# Reworking a minibinder against a DUF2642 domain protein

The target is a DUF2642 domain-containing protein from Paenibacillus, and the binder is an 85-residue minibinder built from helices, loops and one short strand. Every structure here, and every effect on binding, is a reasonable guess from a structure prediction model rather than a laboratory measurement.

Target sequence: MSLWFGYGRLERKVRHLEEKVEELARGIDEVASGVVPNQELRRFLEFKVGTEIVVCTPSAAVRGVLLSVGSGVLQLRETAGARAIIPFAKVTYVQ

Starting binder sequence: SREREIRELRRALRELFRRSGGRLSTRPTRIIGDNAASEERLRQLAARLAGRSPDEAAEILLEFARDADISPPITLEIARILAQP

Structure prediction before any mutation:
């Protein structure tokens, strides 16, 4: 087998592996971004729907009535009447 | 694959907004992001989206998601919420 023939097969294998690594990285990023929320936190928040809570993120502390818990975000009604949508991945603390 | 992911998200957003008939929630809405500059722009999200075509609405939301560092799956979930009457 010539070096050029064997090199081409290796190059295709490397390219395939690179593609699989990218697919895995995308899957990890989706989990880290809160697409699949922590079940413990989700269950806690589901019990709090309809009550006033404070959700802390690195950028804000948001007080309001918890309206809903989605697959990767939660919704609050703030006292001024506006709706706040907060990704789970940004939540640091819930009071 | 990041560019492919963004193209797929753009397509999904356009379809979502088209199926909603261009009707988006008018409720004042904040989307909590990582920085103050994006929060000011998000404060008026409903007003920015009002009267826009599905294509324009998708681009506006993609801009928000980029500035707030919101992943594509979460961006789509937010869009579904906004597309509800």
């Amino acid at each position: 087998m010539s070096l050029w023939f064997g090199y081409g097969r290796l190059e295709r294998k490397v390219r395939h592996l690179e593609e699989k690594v990218e697919e895995l990285a995308r899957g990890i990023d989706e989990v880290a971004s809160g697409v699949v929320p922590n079940q413990e936190l989700r269950r806690f928040l589901e019990f709090k729907v309809g009550t006033e809570i404070v959700v802390c993120t690195p950028s804000a502390a948001v007080r309001g009535v918890l309206l809903s818990v989605g697959s990767g975000v939660l919704q609050l009604r703030e006292t001024a009447g506006a709706r706040a949508i907060i990704p789970f991945a940004k939540v640091t603390y819930v009071q | 694959s990041r560019e492919r992911e963004i193209r797929e998200l753009r397509r999904a957003l356009r379809e979502l907004f088209r199926r909603s008939g261009g009707r988006l929630s008018t409720r004042p809405t904040r989307i909590i992001g990582d920085n103050a500059a994006s929060e000011e722009r998000l404060r008026q999200l409903a007003a920015r989206l009002a009267g826009r075509s599905p294509d324009e609405a998708a681009e506006i939301l993609l801009e928000f998601a980029r500035d707030a560092d919101i992943s594509p799956p979460i961006t789509l979930e937010i869009a579904r919420i906004l597309a509800q009457p």

In the modelled complex, the binder lays its short strand and the flanking loops, residues 28 to 32, along the target's strand at Arg83 to Ile85, with backbone hydrogen bonds running between the two. Around that seam, binder Thr29 hydrogen-bonds to the target's Arg83, binder Arg30 forms a salt bridge with the target's Glu78, and binder Asp34 forms another with the target's Lys90. The binder's last helix covers a neighbouring surface. There, Glu77 hydrogen-bonds around the target's Ser71 and Gly72, while Ile74, Ile78 and Ile81 supply greasy contacts. Each mutant below is compared with the working design, meaning the best version so far.

1. The first mutation is I81Y, in the binder's last helix. It is likely, relative to the working design, to be detrimental to binding the target. Ile81 rests against the target's Gln75 and Ile85. With tyrosine there, the model no longer settles on a trustworthy placement, so no new contacts can be read. A plausible reason is that a bulky ring carrying a polar hydroxyl suits greasy Ile85 less well than a compact aliphatic chain. The working design stays as it was.

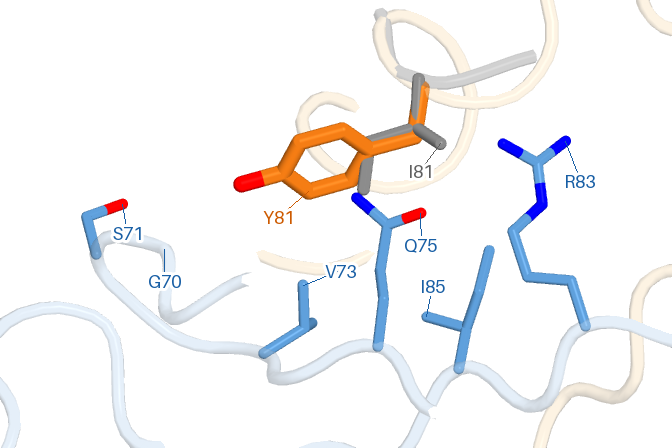
I81Y laid onto the earlier design's pose, with the old side chain in gray, the new one in orange and target residues including Gln75, Arg83 and Ile85 in blue. These views use one predicted model apiece and draw its polar contacts as dashes; a bond that most other predictions lack is treated as absent in the text.

2. Next comes T29K, in the binder's short strand. For this variant, affinity is predicted to be strongly decreased relative to the working design. Thr29 hydrogen-bonds to the target's Arg83 and also touches Ile85. The lysine version gives no pose worth trusting. Lysine brings a positive charge to a spot beside a positively charged arginine, and that repulsion probably contributes. The mutation is not kept.

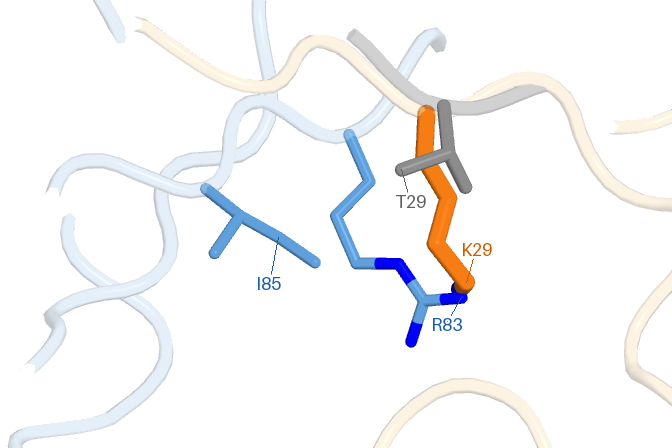
T29K laid onto the earlier design's pose, near the target's Arg83 and Ile85.

3. This mutant joins two changes, P28Y/I81R. The predicted binding call against the target is a loss. Pro28, in the loop before the strand, touches the target's Ala82 and shares a backbone hydrogen bond with Arg83; Ile81 again covers Gln75 and Ile85. Neither replacement has a reliable modelled position. Placing a charged arginine against greasy Ile85 looks unfavorable, though the pair cannot be separated, so Tyr28 may matter as well. The working design is unchanged.

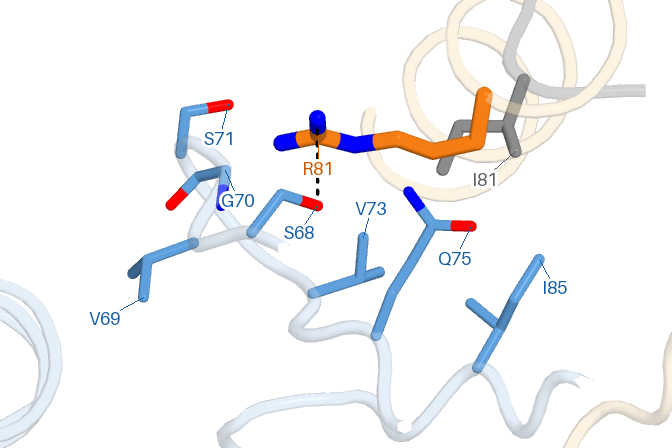
I81R in the binder's last helix, near target residues including Ser71, Val73, Gln75 and Ile85.

4. I70V/I78A trims two greasy residues. Provided both are present, the binder's hold on the target is expected to loosen considerably. Ile70, in the loop before the last helix, has no steady target contact, while Ile78 sits against the target's Ile85. The model cannot place the mutant with confidence. Alanine offers much less greasy surface than isoleucine, which may explain part of the drop, but the two mutations were not tested apart. The earlier version remains in use.

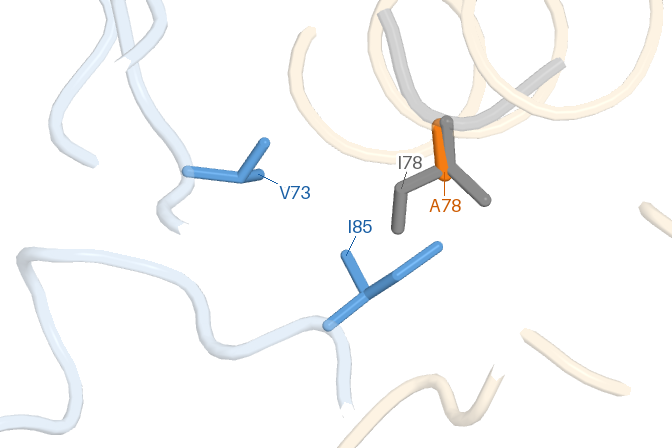
I78A laid onto the earlier design's pose, near the target's Val73 and Ile85.

5. E77Y changes a single residue in the last helix. It is likely, relative to the working design, to be highly detrimental to binding the target. Glu77's side chain hydrogen-bonds to the target's Ser71 and to the backbone of Ser71 and Gly72, and it also lies against Val73. With tyrosine, the model offers no dependable arrangement. The likely trouble is that a large aromatic ring replaces a slim, charged group that was engaged in several hydrogen bonds. The mutation is dropped.

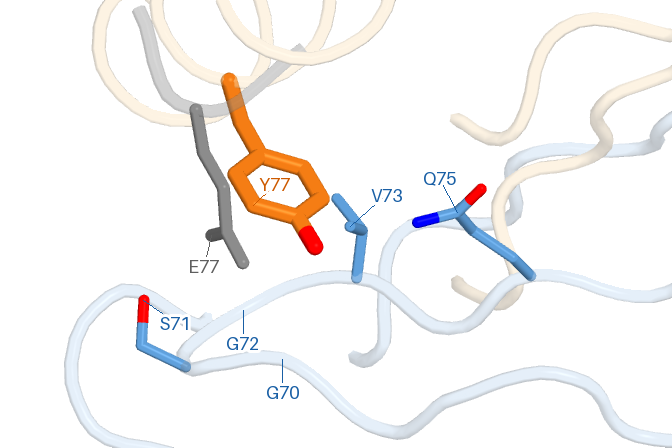
E77Y laid onto the earlier design's pose, near the target's Gly70, Ser71, Gly72, Val73 and Gln75.

6. I70E/I78V returns to the two positions of the fourth mutant with different side chains. For this variant, affinity is predicted to be decreased relative to the working design. As before, Ile70 makes no steady contact and Ile78 rests on the target's Ile85. The new pose is too uncertain to read. Valine is only slightly smaller than isoleucine, whereas glutamate turns a greasy side chain into a charged one, so the glutamate could be the costlier change; nothing here proves it. The working design stands.

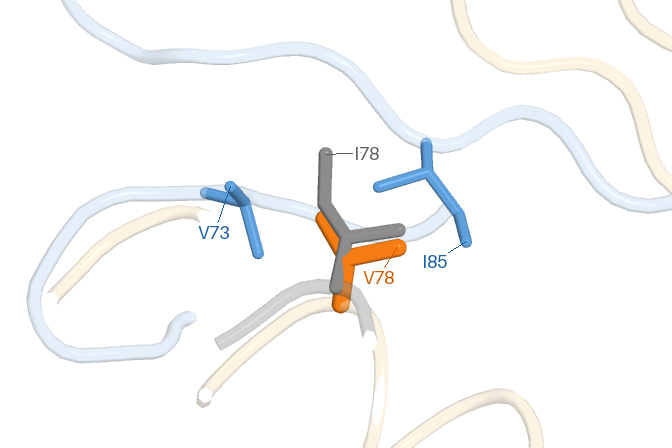
I78V in the binder's last helix, near the target's Val73 and Ile85.

7. G33K/D69Y alters two loops. The predicted binding call against the target is a loss. Gly33's backbone hydrogen-bonds to the target's Ser59, and Asp69 makes only a marginal contact with Lys90. Neither new side chain can be located with confidence. Replacing Asp69 removes a negative charge near a positive lysine, while Lys33 adds bulk where there was no side chain at all. Either could contribute, and the result does not say which. Neither is carried forward.

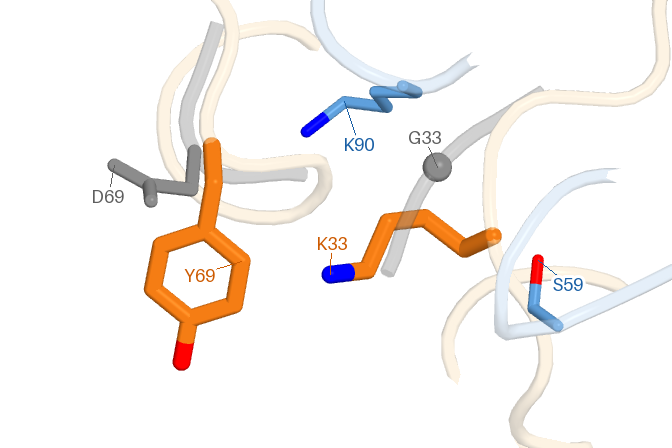
G33K and D69Y laid onto the earlier design's pose, near the target's Ser59 and Lys90.

8. I81H puts a histidine at the position already tried with tyrosine and arginine. Provided it is present, the binder's hold on the target is expected to loosen. The contacts at stake are the same, Ile81 against the target's Gln75 and Ile85, and again the model finds no convincing pose. Histidine, like the other two, is more polar than isoleucine, so a shared explanation is a poor match for greasy Ile85. The working design keeps its isoleucine.

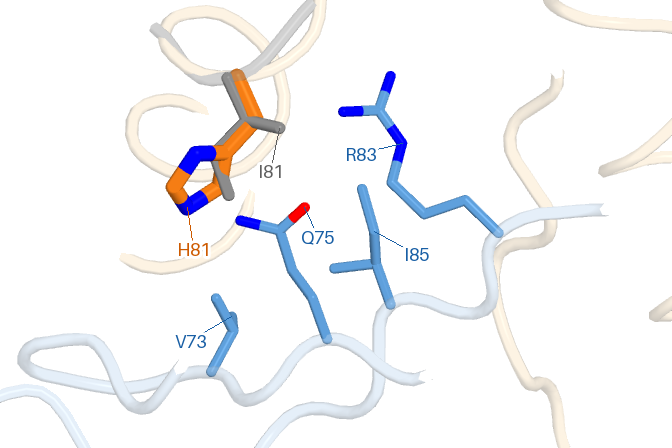
I81H laid onto the earlier design's pose, near the target's Val73, Gln75, Arg83 and Ile85.

9. R27Y/I78F introduces two aromatic rings. Together they are likely, relative to the working design, to be detrimental to binding the target. Arg27, in the loop before the strand, lies against the target's Arg83 and close to Arg77, an arrangement of like charges. Ile78 contacts Ile85. The mutant's pose is not dependable. Removing the like charge might have been expected to help, so the added bulk of phenylalanine at 78 may be part of the problem, but the pair hides each share. The working design is retained.

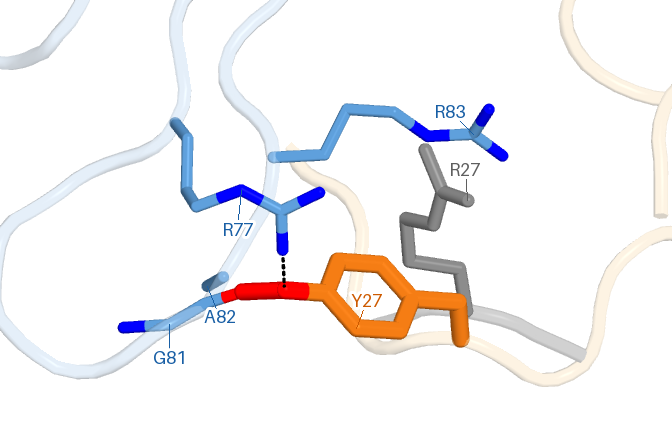
R27Y in the loop before the binder's strand, near the target's Arg77, Gly81, Ala82 and Arg83.

10. E77K reverses the charge at position 77. For this variant, affinity is predicted to be decreased relative to the working design. Glu77 brings its hydrogen bonds to the target's Ser71 and Gly72, and contact with Val73. Once lysine takes its place, no clear set of contacts emerges. The simplest inference is that a longer, positively charged side chain cannot reproduce what the negative carboxylate does here. Glutamate stays.

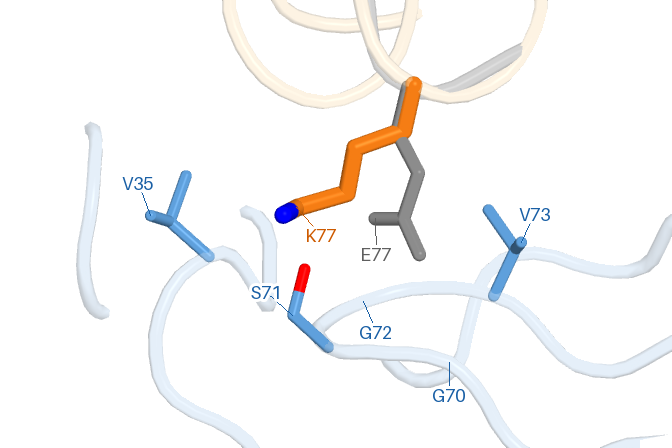
E77K laid onto the earlier design's pose, near the target's Val35, Gly70, Ser71, Gly72 and Val73.

11. S25V/I74V places valine at two sites. The predicted binding call against the target is a gain. Ser25, in the loop before the strand, gives up its hydrogen bond to the target's Arg83, and valine finds no steady contact instead. In the last helix, Ile74 touches Val35, Gly72 and Pro87, while Val74 keeps only Gly72. Fewer contacts with a better prediction is a puzzle that the interface does not explain, and credit cannot be divided between the two. Both valines enter the working design.

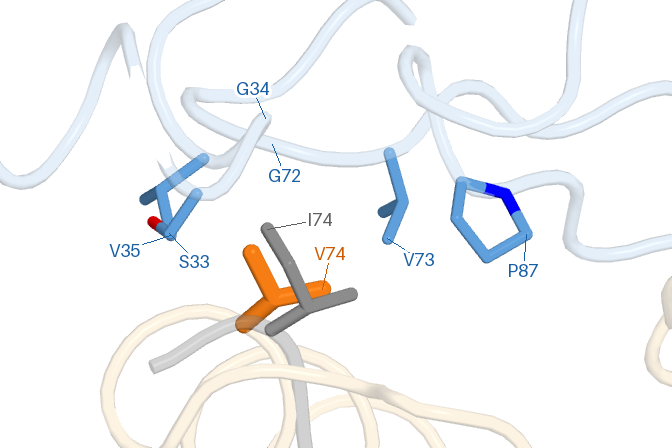
I74V in the binder's last helix, near target residues including Val35, Gly72, Val73 and Pro87.

12. E39K reverses a charge in the binder's second helix. Provided it is present, the binder's hold on the target is expected to stay about the same. Glu39 hydrogen-bonds to the target's Ser59 and rests against it; Lys39 has no steady contact. The lost bond therefore appears to contribute little, perhaps because it links a charged group to a neutral one and not to an opposite charge. The mutation is not adopted, and Glu39 remains.

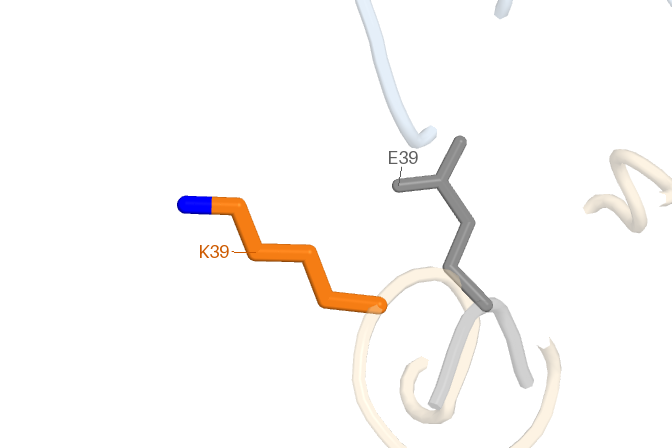
E39K with the old binder laid onto the new pose; no target residue lies close enough to be drawn.

13. I32V shortens a greasy side chain just after the binder's strand. It is likely, relative to the working design, to be beneficial for binding the target. Ile32 contacts the target's Thr57, Val62 and Ile86; Val32 lets go of Thr57 but keeps the other two, along with the backbone hydrogen bond to Ile85. Nearby, binder Thr29 now also rests against Arg83. A slightly slimmer side chain may simply fit this greasy spot better. Val32 joins the working design.

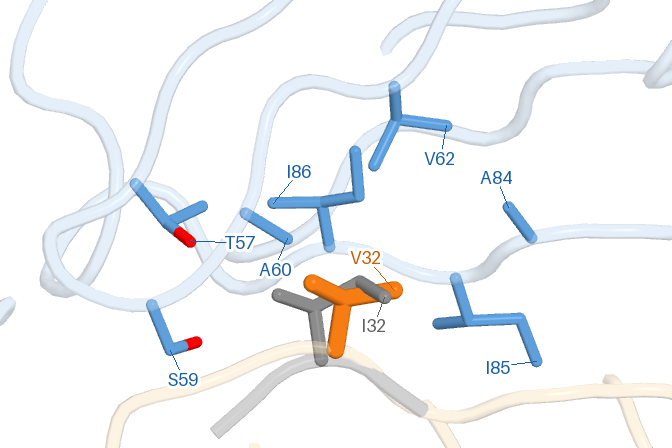
I32V beside the binder's strand, near target residues including Thr57, Val62, Ile85 and Ile86.

14. D34E/E77D exchanges one acid for the other at two places. For this variant, affinity is predicted to be strongly decreased relative to the working design. In that design, Asp34 grazes the target's Pro58, Ser59 and Lys90, while Glu77 keeps its hydrogen bonds to Ser71 and Gly72. The mutant has no trustworthy pose. Charge is preserved at both sites, so side-chain length is the likely issue: one acid becomes longer, the other shorter. Which matters more is unresolved. Both original residues stay.

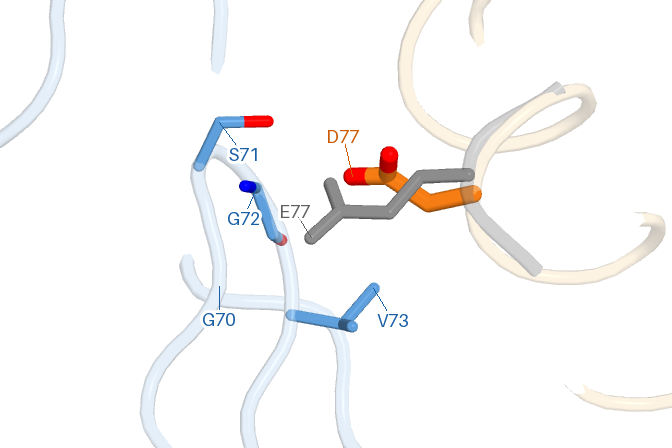
E77D laid onto the earlier design's pose, near the target's Gly70, Ser71, Gly72 and Val73.

15. I70L makes a subtle change in the loop before the last helix. The predicted binding call against the target is a gain. Ile70 has no steady contact with the target, whereas Leu70 just reaches Pro87. The two side chains are equally large and equally greasy but branch differently, and that may let leucine meet the nonpolar proline. The new contact is faint, so the explanation is tentative. Leu70 becomes part of the working design.

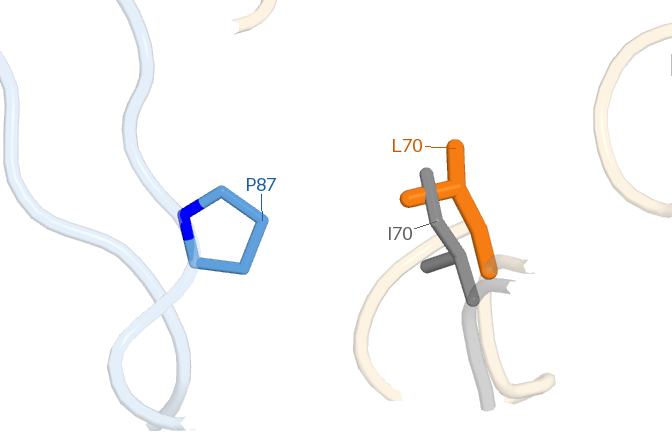
I70L in the loop before the binder's last helix, near the target's Pro87.

16. L42A cuts back a leucine in the second helix. Provided it is present, the binder's hold on the target is expected to loosen. Neither Leu42 nor Ala42 makes a steady contact with the target. Elsewhere, Glu39 regains its hydrogen bond to the target's Ser59 and Leu70 settles against Pro87, but Ile78 loses Ile85 and Ile81 loses Arg83. The loss of greasy contact in the last helix may outweigh those gains. Leu42 is kept.

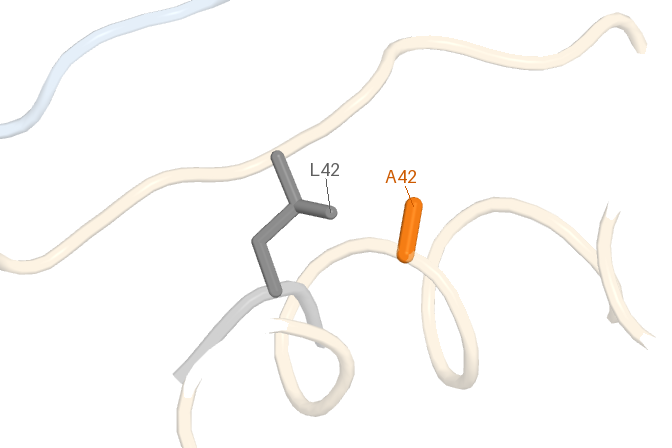
L42A with the old binder laid onto the new pose; no target residue lies close enough to be drawn.

17. L49R/R80E changes two residues that do not steadily touch the target, one in a loop and one in the last helix. Together they are likely, relative to the working design, to be beneficial for binding the target. The whole pose shifts. Leu70 now rests against the target's Pro87, and Arg27 is no longer crowded by the like charge of Arg83, though Ile78 loses Ile85 and Ile81 loses Arg83. Relief of that repulsion may help, but the contacts are mixed and the pair is inseparable. Both mutations are carried forward.

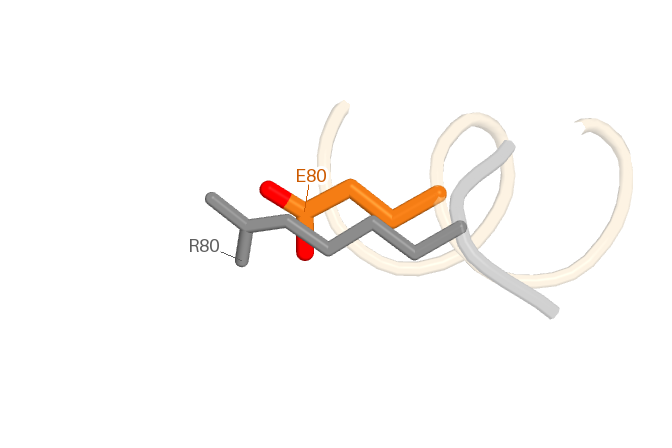
R80E in the binder's last helix; no target residue lies close enough to be drawn.

18. R27I/A68P affects the loop before the strand and the end of the third helix. For this variant, affinity is predicted to be strongly decreased relative to the working design. Arg27 lies along the target's Arg77 despite their like charges; Ile27 only skims Arg77, Gly81 and Arg83. Ala68's backbone hydrogen bond to Lys90 disappears with proline. The pose moves, and binder Asp67 and Asp69 form new salt bridges with Lys90 as Asp34 loses its contact there. Those new bridges evidently do not compensate in the prediction, perhaps because both original contacts weaken at once. The mutant is set aside.

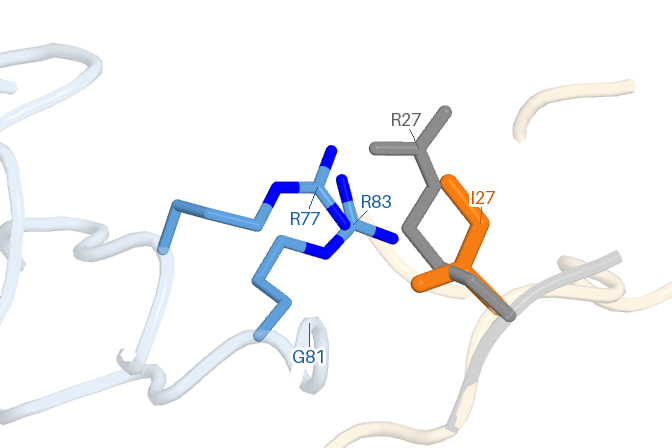
R27I in the loop before the binder's strand, near the target's Arg77, Gly81 and Arg83.

19. I31L/D69A pairs a strand residue with a loop residue. The predicted binding call against the target is a loss. Leu31 still rests on the target's Ile85, as Ile31 does, and position 69 has no steady contact before or after. The pose shifts, however: binder Thr29 loses its hydrogen bond to Arg83, and Arg27 comes close to that same positive residue. Those two changes fit a weaker prediction, although neither mutation can be singled out. The working design is left as it was.

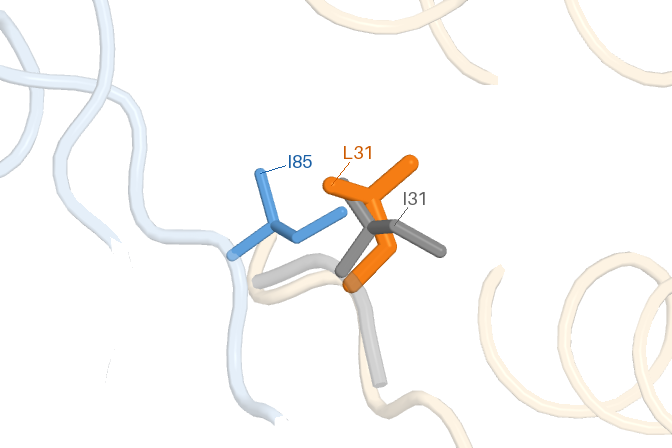
I31L in the binder's short strand, near the target's Ile85.

The best design overall is therefore the one reached with L49R/R80E, which also carries S25V, I74V, I32V and I70L. Its binding is predicted to be far stronger than that of the starting design, and its modelled interface is confident.

Final binder sequence: SREREIRELRRALRELFRRSGGRLVTRPTRIVGDNAASEERLRQLAARRAGRSPDEAAEILLEFARDADLSPPVTLEIAEILAQP

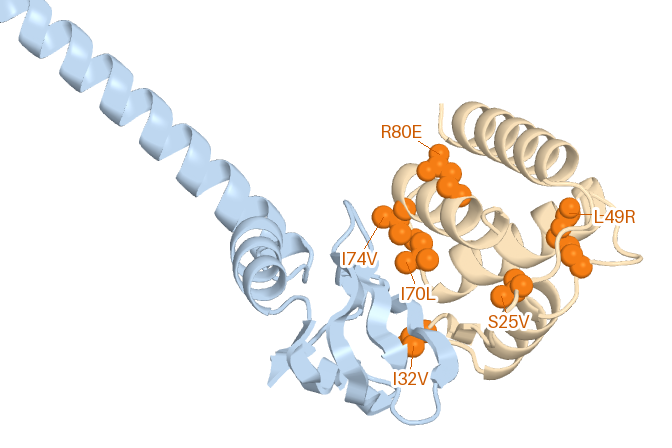
The whole final complex, with the target in pale blue, the binder in pale orange and the side chains that differ from the start shown as orange spheres.

What does this target want from a binder? The predictions favor a strand laid along Arg83 to Ile85, held by backbone hydrogen bonds from binder residues 28, 30 and 32. Within it, position 29 favors a small polar threonine that can bond to Arg83, and lysine there is predicted to be very costly. Position 32 favors valine over isoleucine. Isoleucine is the safer choice at 31, since leucine lost ground, though only alongside a second change.

On the last helix, position 77 favors glutamate, whose side chain bonds around Ser71 and Gly72. Tyrosine and lysine each fared worse alone, and aspartate failed in a pair. Position 81 favors a greasy aliphatic side chain against Ile85: tyrosine and histidine were worse alone, and arginine was worse in company. Isoleucine also remains the choice at 78, but alanine, valine and phenylalanine were all tested with partners, so that lesson is softer. Just before this helix, leucine at 70 is favored for meeting Pro87.

Around the edges, the predictions favor keeping Asp34 near Lys90, Arg30 opposite Glu78, and the backbone bonds of Gly33 and Ala68, though none of these was tested by itself. Arg27 also looks worth keeping despite its like-charged neighbors, with the same caution. Glu39 seems open to change. Finally, residues away from the interface deserve attention: L42A was unfavorable and L49R/R80E favorable without any of them steadily touching the target. The main things to avoid are extra positive charge beside Arg83, polar or bulky groups facing Ile85, and any replacement for the glutamate at 77.